Scientist: The target is a bacterial DUF4178 domain-containing protein: MIGFKLNELMTGTHRLSDDPEGGERPLTFALTWGNSSLLQWANPFSDRFLWNEARGWITVDGLVEKADCKGSLHLLYFSGRKIRYDLVFNDEQGRAYRYVGEKRNIWPWNLHRTHVTCYGTVTELETGKVISESIVYFPWRQGLTFLFSFRFTMGNLFQYT

The starting minibinder is: SEEEVLEEAKQFARIVFSSLRKNGYLGENEGDPDKFVEYYYERGDLNLAILILIIAYLSHLFR

The predicted pose of the binder on its target:
């Protein structure tokens, strides 16, 4: 079974909800994402249509630094003209958080803007409290590095231990 | 096996070419997905062929 994977970095800023006067702080995540089955990925009747598993790290300044994260990236062409990132990670105390980010309003004429900007939130899972709100960008210098990271795969995308 | 990888790549190419034809980006007699894959496979460039197919597939879905 053949699939694919890519490496993507998104970086920008966030504001902590409980420190609104504290200003913008860095937020960065770096992911390997893809699907282990091209045929399922391309099948509109598949549960995995344009869905991608993602793993990597996330830094949320003031909360975590290079925390391991995992989740998904979903190309939601049919349901919302958006791309959705959904990542979970833990702090040093083991508390769980969820980053949800979206690239929105995707049309053929605005791809240069909509594919580079991702609006997101970080939520603490136990409480449901919104910790921060963020904007992250696809760095323009990453373009060729991103394309050259492309690999077709055979078997599992990640080590599932 | 290499034979299974090649056949799966051809199956994916057939999906992409069929989708392009249905949406008017490729003529009915234009291009052969099996030969497209074979060309790159024989040159050790299957990775590039699959990337091109993914780009083509995604490009027309946003229309």
């Amino acid at each position: 079974m053949i699939g694919f994977k890519l490496n993507e970095l998104m970086t920008g800023t966030h504001r902590l909800s409980d420190d609104p006067e504290g200003g913008e702080r860095p937020l960065t995540f770096a992911l390997t994402w893809g699907n282990s089955s091209l045929l399922q990925w391309a099948n509109p009747f598949s549960d995995r249509f344009l869905w991608n598993e993602a793993r990597g790290w996330i830094t949320v300044d003031g909360l975590v630094e290079k925390a391991d994260c995992k989740g998904s990236l979903h190309l939601l062409y049919f349901s919302g003209r958006k791309i959705r990132y959904d990542l979970v990670f833990n702090d040093e105390q083991g508390r769980a958080y969820r980053y949800v980010g979206e690239k929105r309003n995707i049309w053929p004429w605005n791809l240069h803007r909509t594919h580079v900007t991702c609006y997101g939130t970080v939520t603490e899972l136990e409480t449901g409290k919104v910790i921060s709100e963020s904007i992250v960008y696809f760095p323009w210098r990453q373009g060729l590095t991103f394309l050259f990271s492309f690999r077709f795969t055979m078997g599992n995308l990640f080590q599932y231990t | 096996s290499e034979e299974e990888v090649l056949e799966e790549a051809k199956q994916f190419a057939r999906i992409v070419f069929s989708s392009l034809r249905k949406n008017g980006y490729l003529g009915e007699n234009e291009g052969d997905p099996d030969k497209f894959v074979e060309y790159y496979y024989e040159r050790g460039d299957l990775n590039l062929a699959i990337l091109i197919l993914i780009i083509a597939y995604l490009s027309h879905l946003f229309r």

Colleague: Every structure and binding outcome here is computed rather than measured.

Scientist: If we swap E8M/N47W/F62V into the binder, does it hold the target any differently?

Colleague: Yes, it is predicted to hold far less well, with no reliable pose. Binder E8 and N47 hydrogen-bond to the target's backbone at I2 and F150/F152, while F62 rests against target Y77 and I106. The mutations remove two polar groups and an aromatic ring together, so none can be singled out.

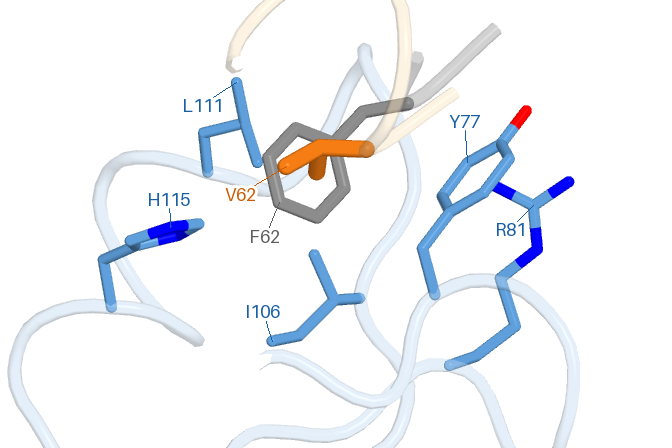
F62V, laid onto the earlier pose near target Y77, R81 and I106, with the old side chain gray, the new orange and target residues blue. Only one of the repeated predictions is pictured each time, with dashes for its possible hydrogen bonds; the discussion ignores those that don't recur across predictions.

Scientist: Were the binder to carry Y25F, how would it fare?

Colleague: Likely on par with the starting design. Neither ring makes steady target contact from this binder loop, so the hydroxyl seems dispensable.

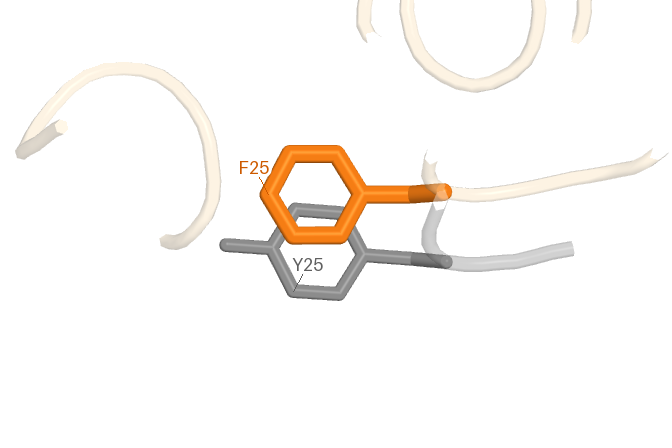
Y25F, with no target residue close enough to draw.

Scientist: Up, down or flat: how does E8T/L48Q/I50A affect binding?

Colleague: Up, in the prediction, making this the best design so far. In the binder's first helix, T8 gives up glutamate's hydrogen bond but nestles against target I2, L38 and L39, which plausibly suit its methyl group. In the third helix, A50 keeps isoleucine's contacts with target F150 and F152, and position 48 still has no steady partner. The credit belongs to the set.

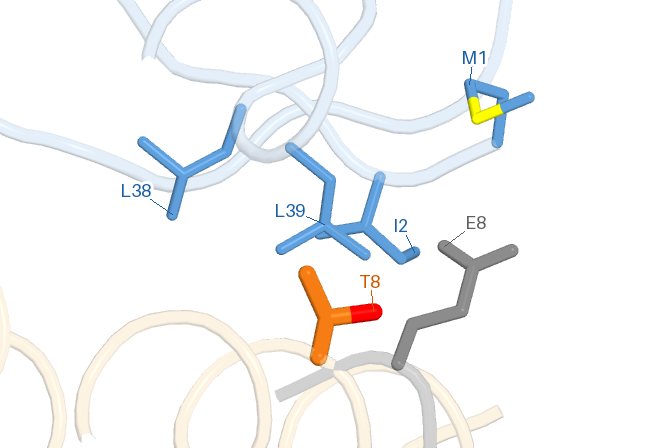
E8T beside target M1, I2, L38 and L39.

Scientist: Is adding V5L affinity-enhancing, affinity-reducing or affinity-neutral?

Colleague: Affinity-neutral, by prediction. Leucine touches target I2 and F152 just as valine does, so either hydrophobic side chain appears to serve. We keep valine.

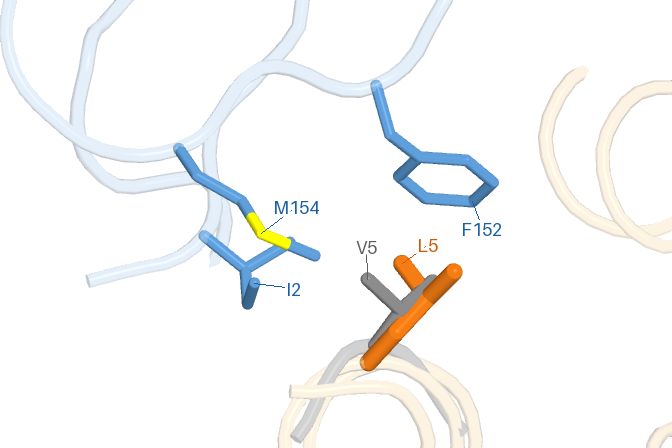
V5L near target I2, F152 and M154.

Scientist: Does Y25E/N47D/L61Y sacrifice binding strength?

Colleague: Yes, predicted strength falls sharply. Binder position 25 stays off the interface, D47 sits against target F150 and F152, and position 61 trades target F78 for F49. A charge beside aromatic rings could be costly, but it isn't tested alone.

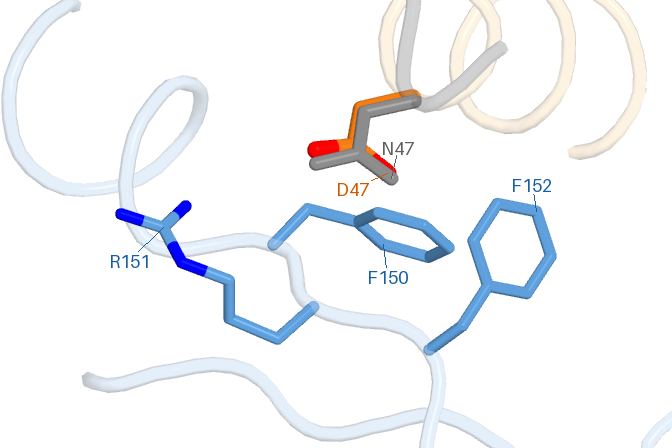
N47D beside target F150, R151 and F152.

Scientist: If we swap in I54V, does the hold change?

Colleague: Yes, the modelled hold is much weaker. Binder I54 spans target W41 and F150, whereas valine reaches only W41. A single methylene apparently matters for filling this aromatic patch.

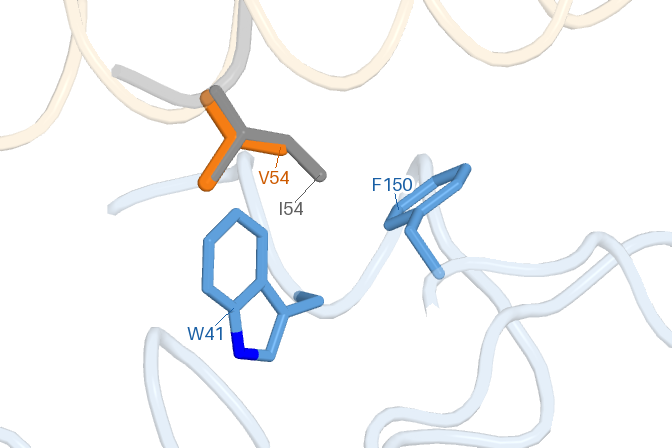
I54V with target W41 and F150.

Scientist: How would T8R/Y57E fare against the best design so far?

Colleague: Likely far worse, and its placement is uncertain. Binder T8 lies among target I2, L38 and L39, while Y57 leans on target A42 and hydrogen-bonds to its backbone. Either new charge might disrupt those largely nonpolar contacts.

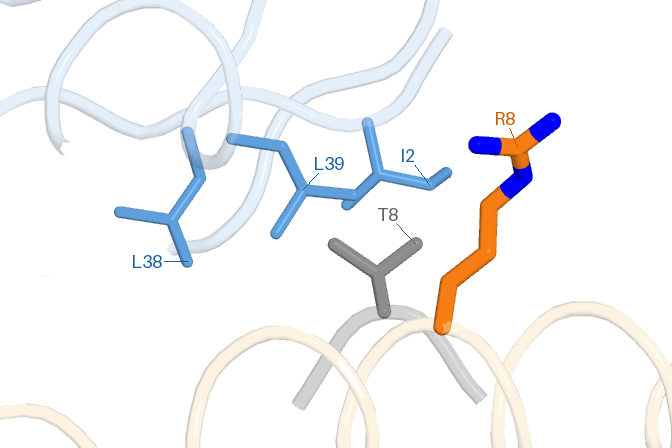
T8R, laid onto the earlier pose near target I2, L38 and L39.

Scientist: Up, down or flat for L46V/L61R/R63F?

Colleague: Far down, as computed. Binder positions 46 and 61 still meet target F152 and F78. F63 settles on target P108, which arginine only grazes, but binder F62 loses its backbone hydrogen bond to target R81. That loss, or a charge against F78, may contribute.

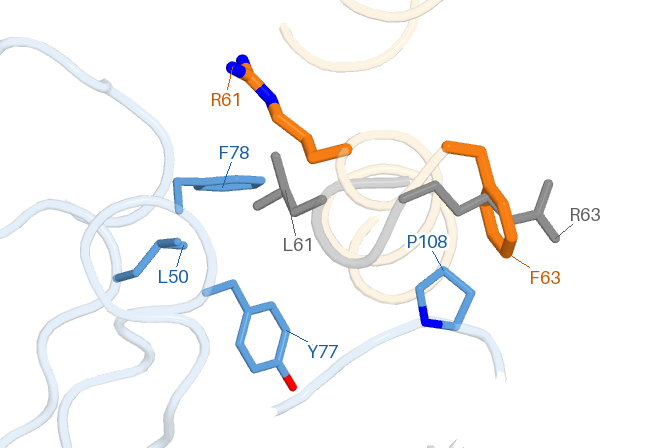
L61R and R63F near target Y77, F78 and P108.

Scientist: How would you categorise T8E/F62K?

Colleague: Strongly affinity-reducing in the prediction, with no dependable pose. Glutamate gives up threonine's fit against target L38 and L39, though the starting design tolerates it. Lysine replaces a ring lying against target Y77, I106 and L111, a plausible but unisolated cause.

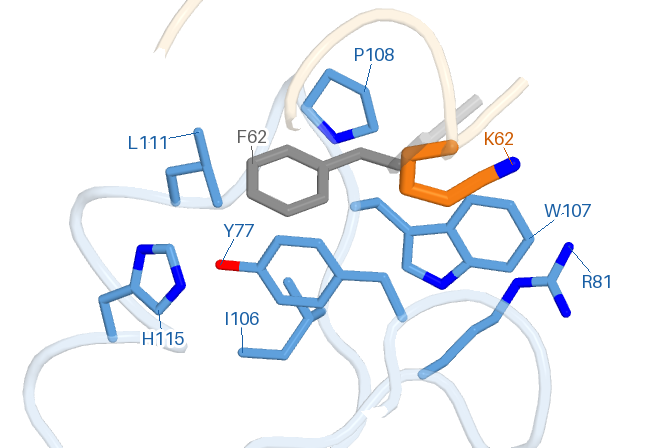
F62K near target Y77, R81, I106 and L111.

Scientist: Does E4P/L46Y/I55V cost binding strength?

Colleague: Yes, a large loss is predicted, and the pose is unresolved. Binder E4 touches target I2, L46 touches target F152, and I55 has no steady partner. Proline could disturb the first helix, or tyrosine could crowd F152.

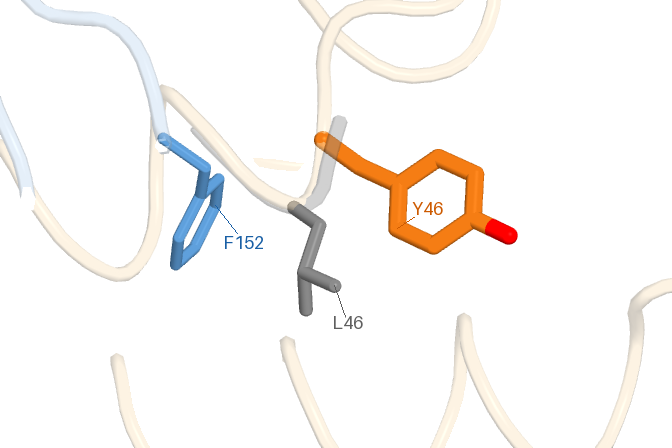
L46Y beside target F152.

Scientist: With L51W swapped in, does the binder hold on differently?

Colleague: Yes, it is predicted to hold better and becomes the best design so far. Tryptophan keeps leucine's contacts with target L147 and F150, extends to L6 and F146, and hydrogen-bonds to the backbone of L147. This third-helix position seems to reward greater reach across the hydrophobic surface.

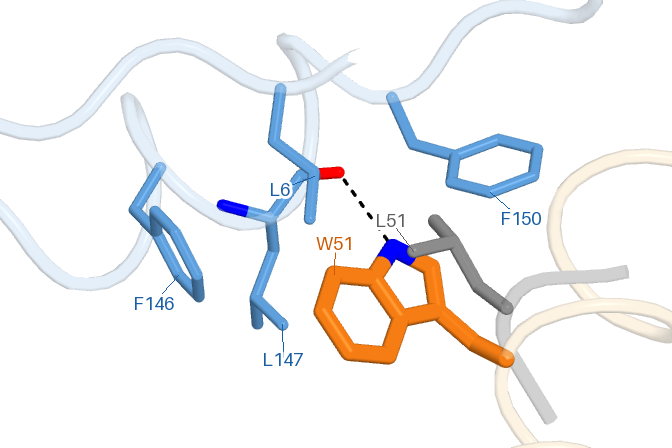
L51W among target L6, F146, L147 and F150.

Scientist: Were that design to carry A50K/F62M/R63N, how would it fare?

Colleague: Likely far worse, with no trustworthy pose. Binder A50 sits against target F150, where a long, charged lysine may fit poorly. Methionine removes the ring touching target Y77, I106, W107, P108 and L111, while binder R63 only brushes target R81. Their effects can't be separated.

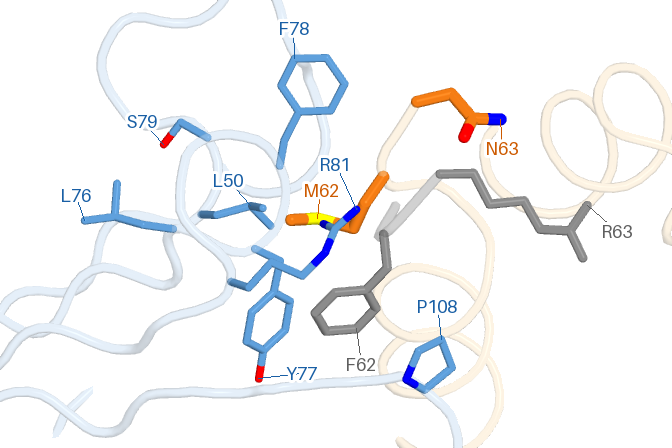
F62M and R63N, laid onto the earlier pose near target Y77, R81 and P108.

Scientist: Up, down or flat for L46E?

Colleague: Steeply down in the prediction, which finds no convincing pose. Binder L46 rests on target F152, and a carboxylate is presumably a poor partner for that nonpolar ring.

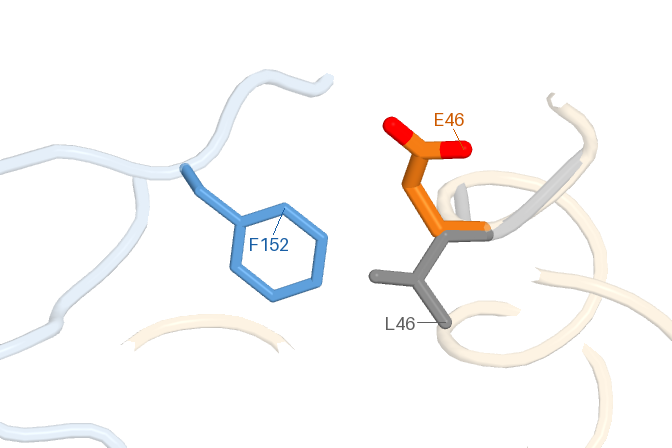
L46E beside target F152.

Scientist: Which category fits I54V/L58F/R63I?

Colleague: It is computed to be strongly affinity-reducing, without a settled pose. Binder I54 touches target W41, and L58 fits among target W41, L50, L75 and Y77, where phenylalanine might be too bulky. Binder R63 contributes little contact. I54V was already harmful alone, so the others need not be responsible.

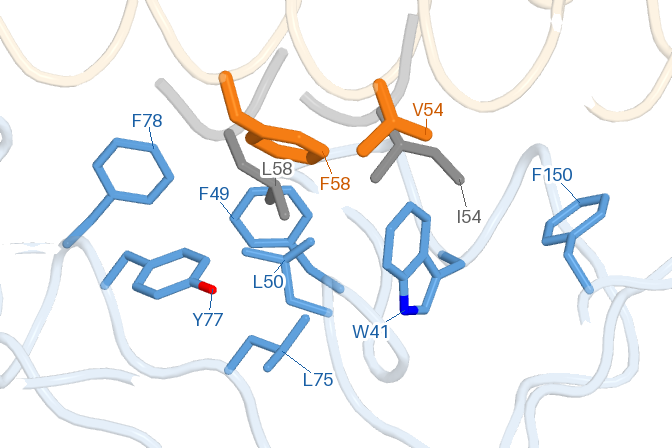
L58F and I54V near target W41, L50, L75, Y77 and F150.

Scientist: Does E2Q/Q11W sacrifice strength?

Colleague: Yes, expected strength drops greatly, and the binder can't be placed reliably. Its E2 has no steady target contact, while Q11 lies against target L39. Tryptophan may crowd that spot, but the contacts don't establish a cause.

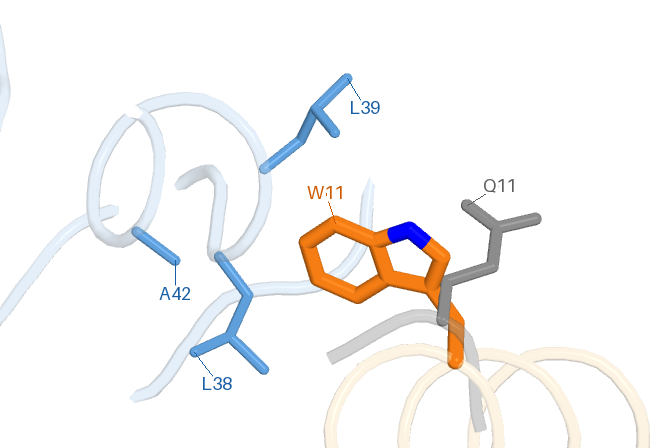
Q11W near target L38, L39 and A42.

Scientist: If we swap in S59D, does the hold change?

Colleague: Not really; the prediction is about the same. Serine has no steady partner, and aspartate only skims target P108, which binder F62 stops touching. This looks like a tolerant edge position, and we keep serine.

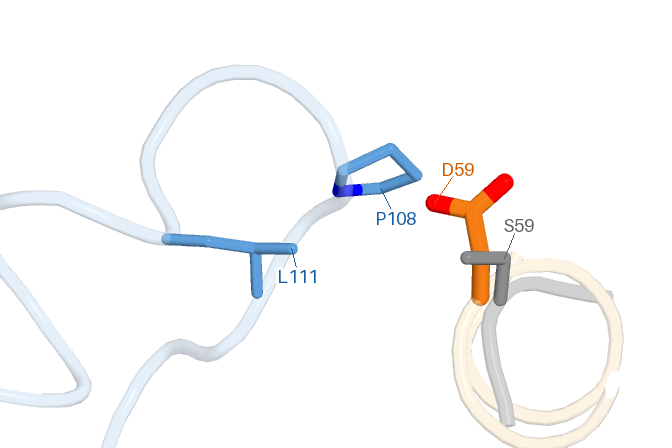
S59D near target P108 and L111.

Scientist: How would F12Y/L46I fare?

Colleague: Likely far worse than the best design so far, with an uncertain pose. Binder F12 tucks against target L38, W41 and A42, where a hydroxyl could be buried without a partner. Isoleucine also reshapes the contact with target F152, so either could matter.

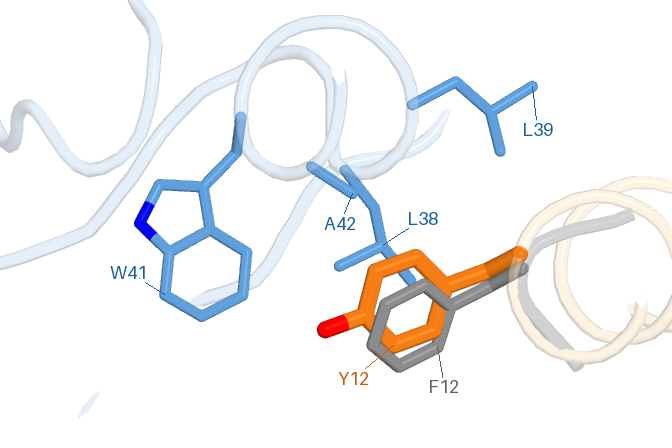
F12Y, laid onto the earlier pose near target L38, W41 and A42.

Scientist: Up, down or flat for Y25F/W51R?

Colleague: Up, as predicted, and both mutations are kept. Binder position 25 remains off the interface. Arginine loses tryptophan's hydrogen bond and its contacts with target L6 and F146, but keeps L147 and F150 and adds F148. Binder I55 now meets target L147 too. Arginine's long stem and flat, charged tip can lie against aromatic rings. Y25F was neutral earlier, which points toward W51R, though that mutation isn't tested alone.

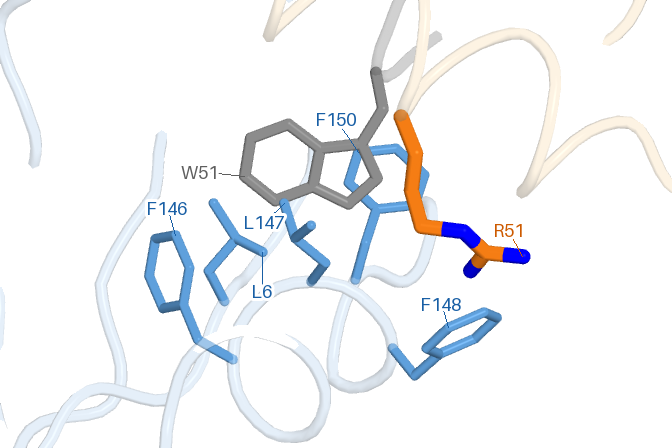
W51R among target F146, L147, F148 and F150.

Scientist: Which design is best overall?

Colleague: That last one, predicted to bind far better than the start, with a confidently modelled interface. It carries E8T/Y25F/L48Q/I50A/L51R: SEEEVLETAKQFARIVFSSLRKNGFLGENEGDPDKFVEYYYERGDLNQAARILIIAYLSHLFR

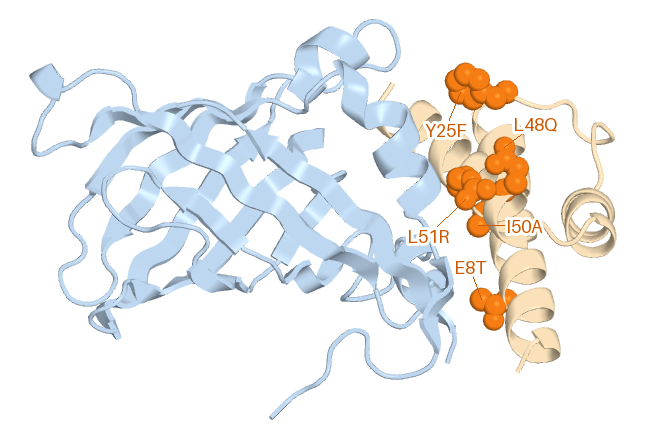
The final complex, with the target pale blue, the binder pale orange and the changed side chains as orange spheres.

Scientist: What does this target want from a binder?

Colleague: The predictions favor mostly hydrophobic contacts from the binder's first and third helices. The clearest evidence supports leucine at 46 against target F152, isoleucine at 54 against target W41 and F150, and a long side chain at 51, tryptophan or arginine, along target L147 and F150.

Grouped mutations more tentatively favor threonine at 8 by target I2, L38 and L39, and alanine at 50 by target F150. They also suggest keeping binder F12 and Y57 against target A42, L58 against target W41 and L75, and L61 and F62 against target Y77.

Binder positions 5, 25 and 59 tolerate the individual changes tried. The predictions argue against shortening 54 or putting an acid at 46, and every design replacing F62 fares far worse, though always alongside other mutations.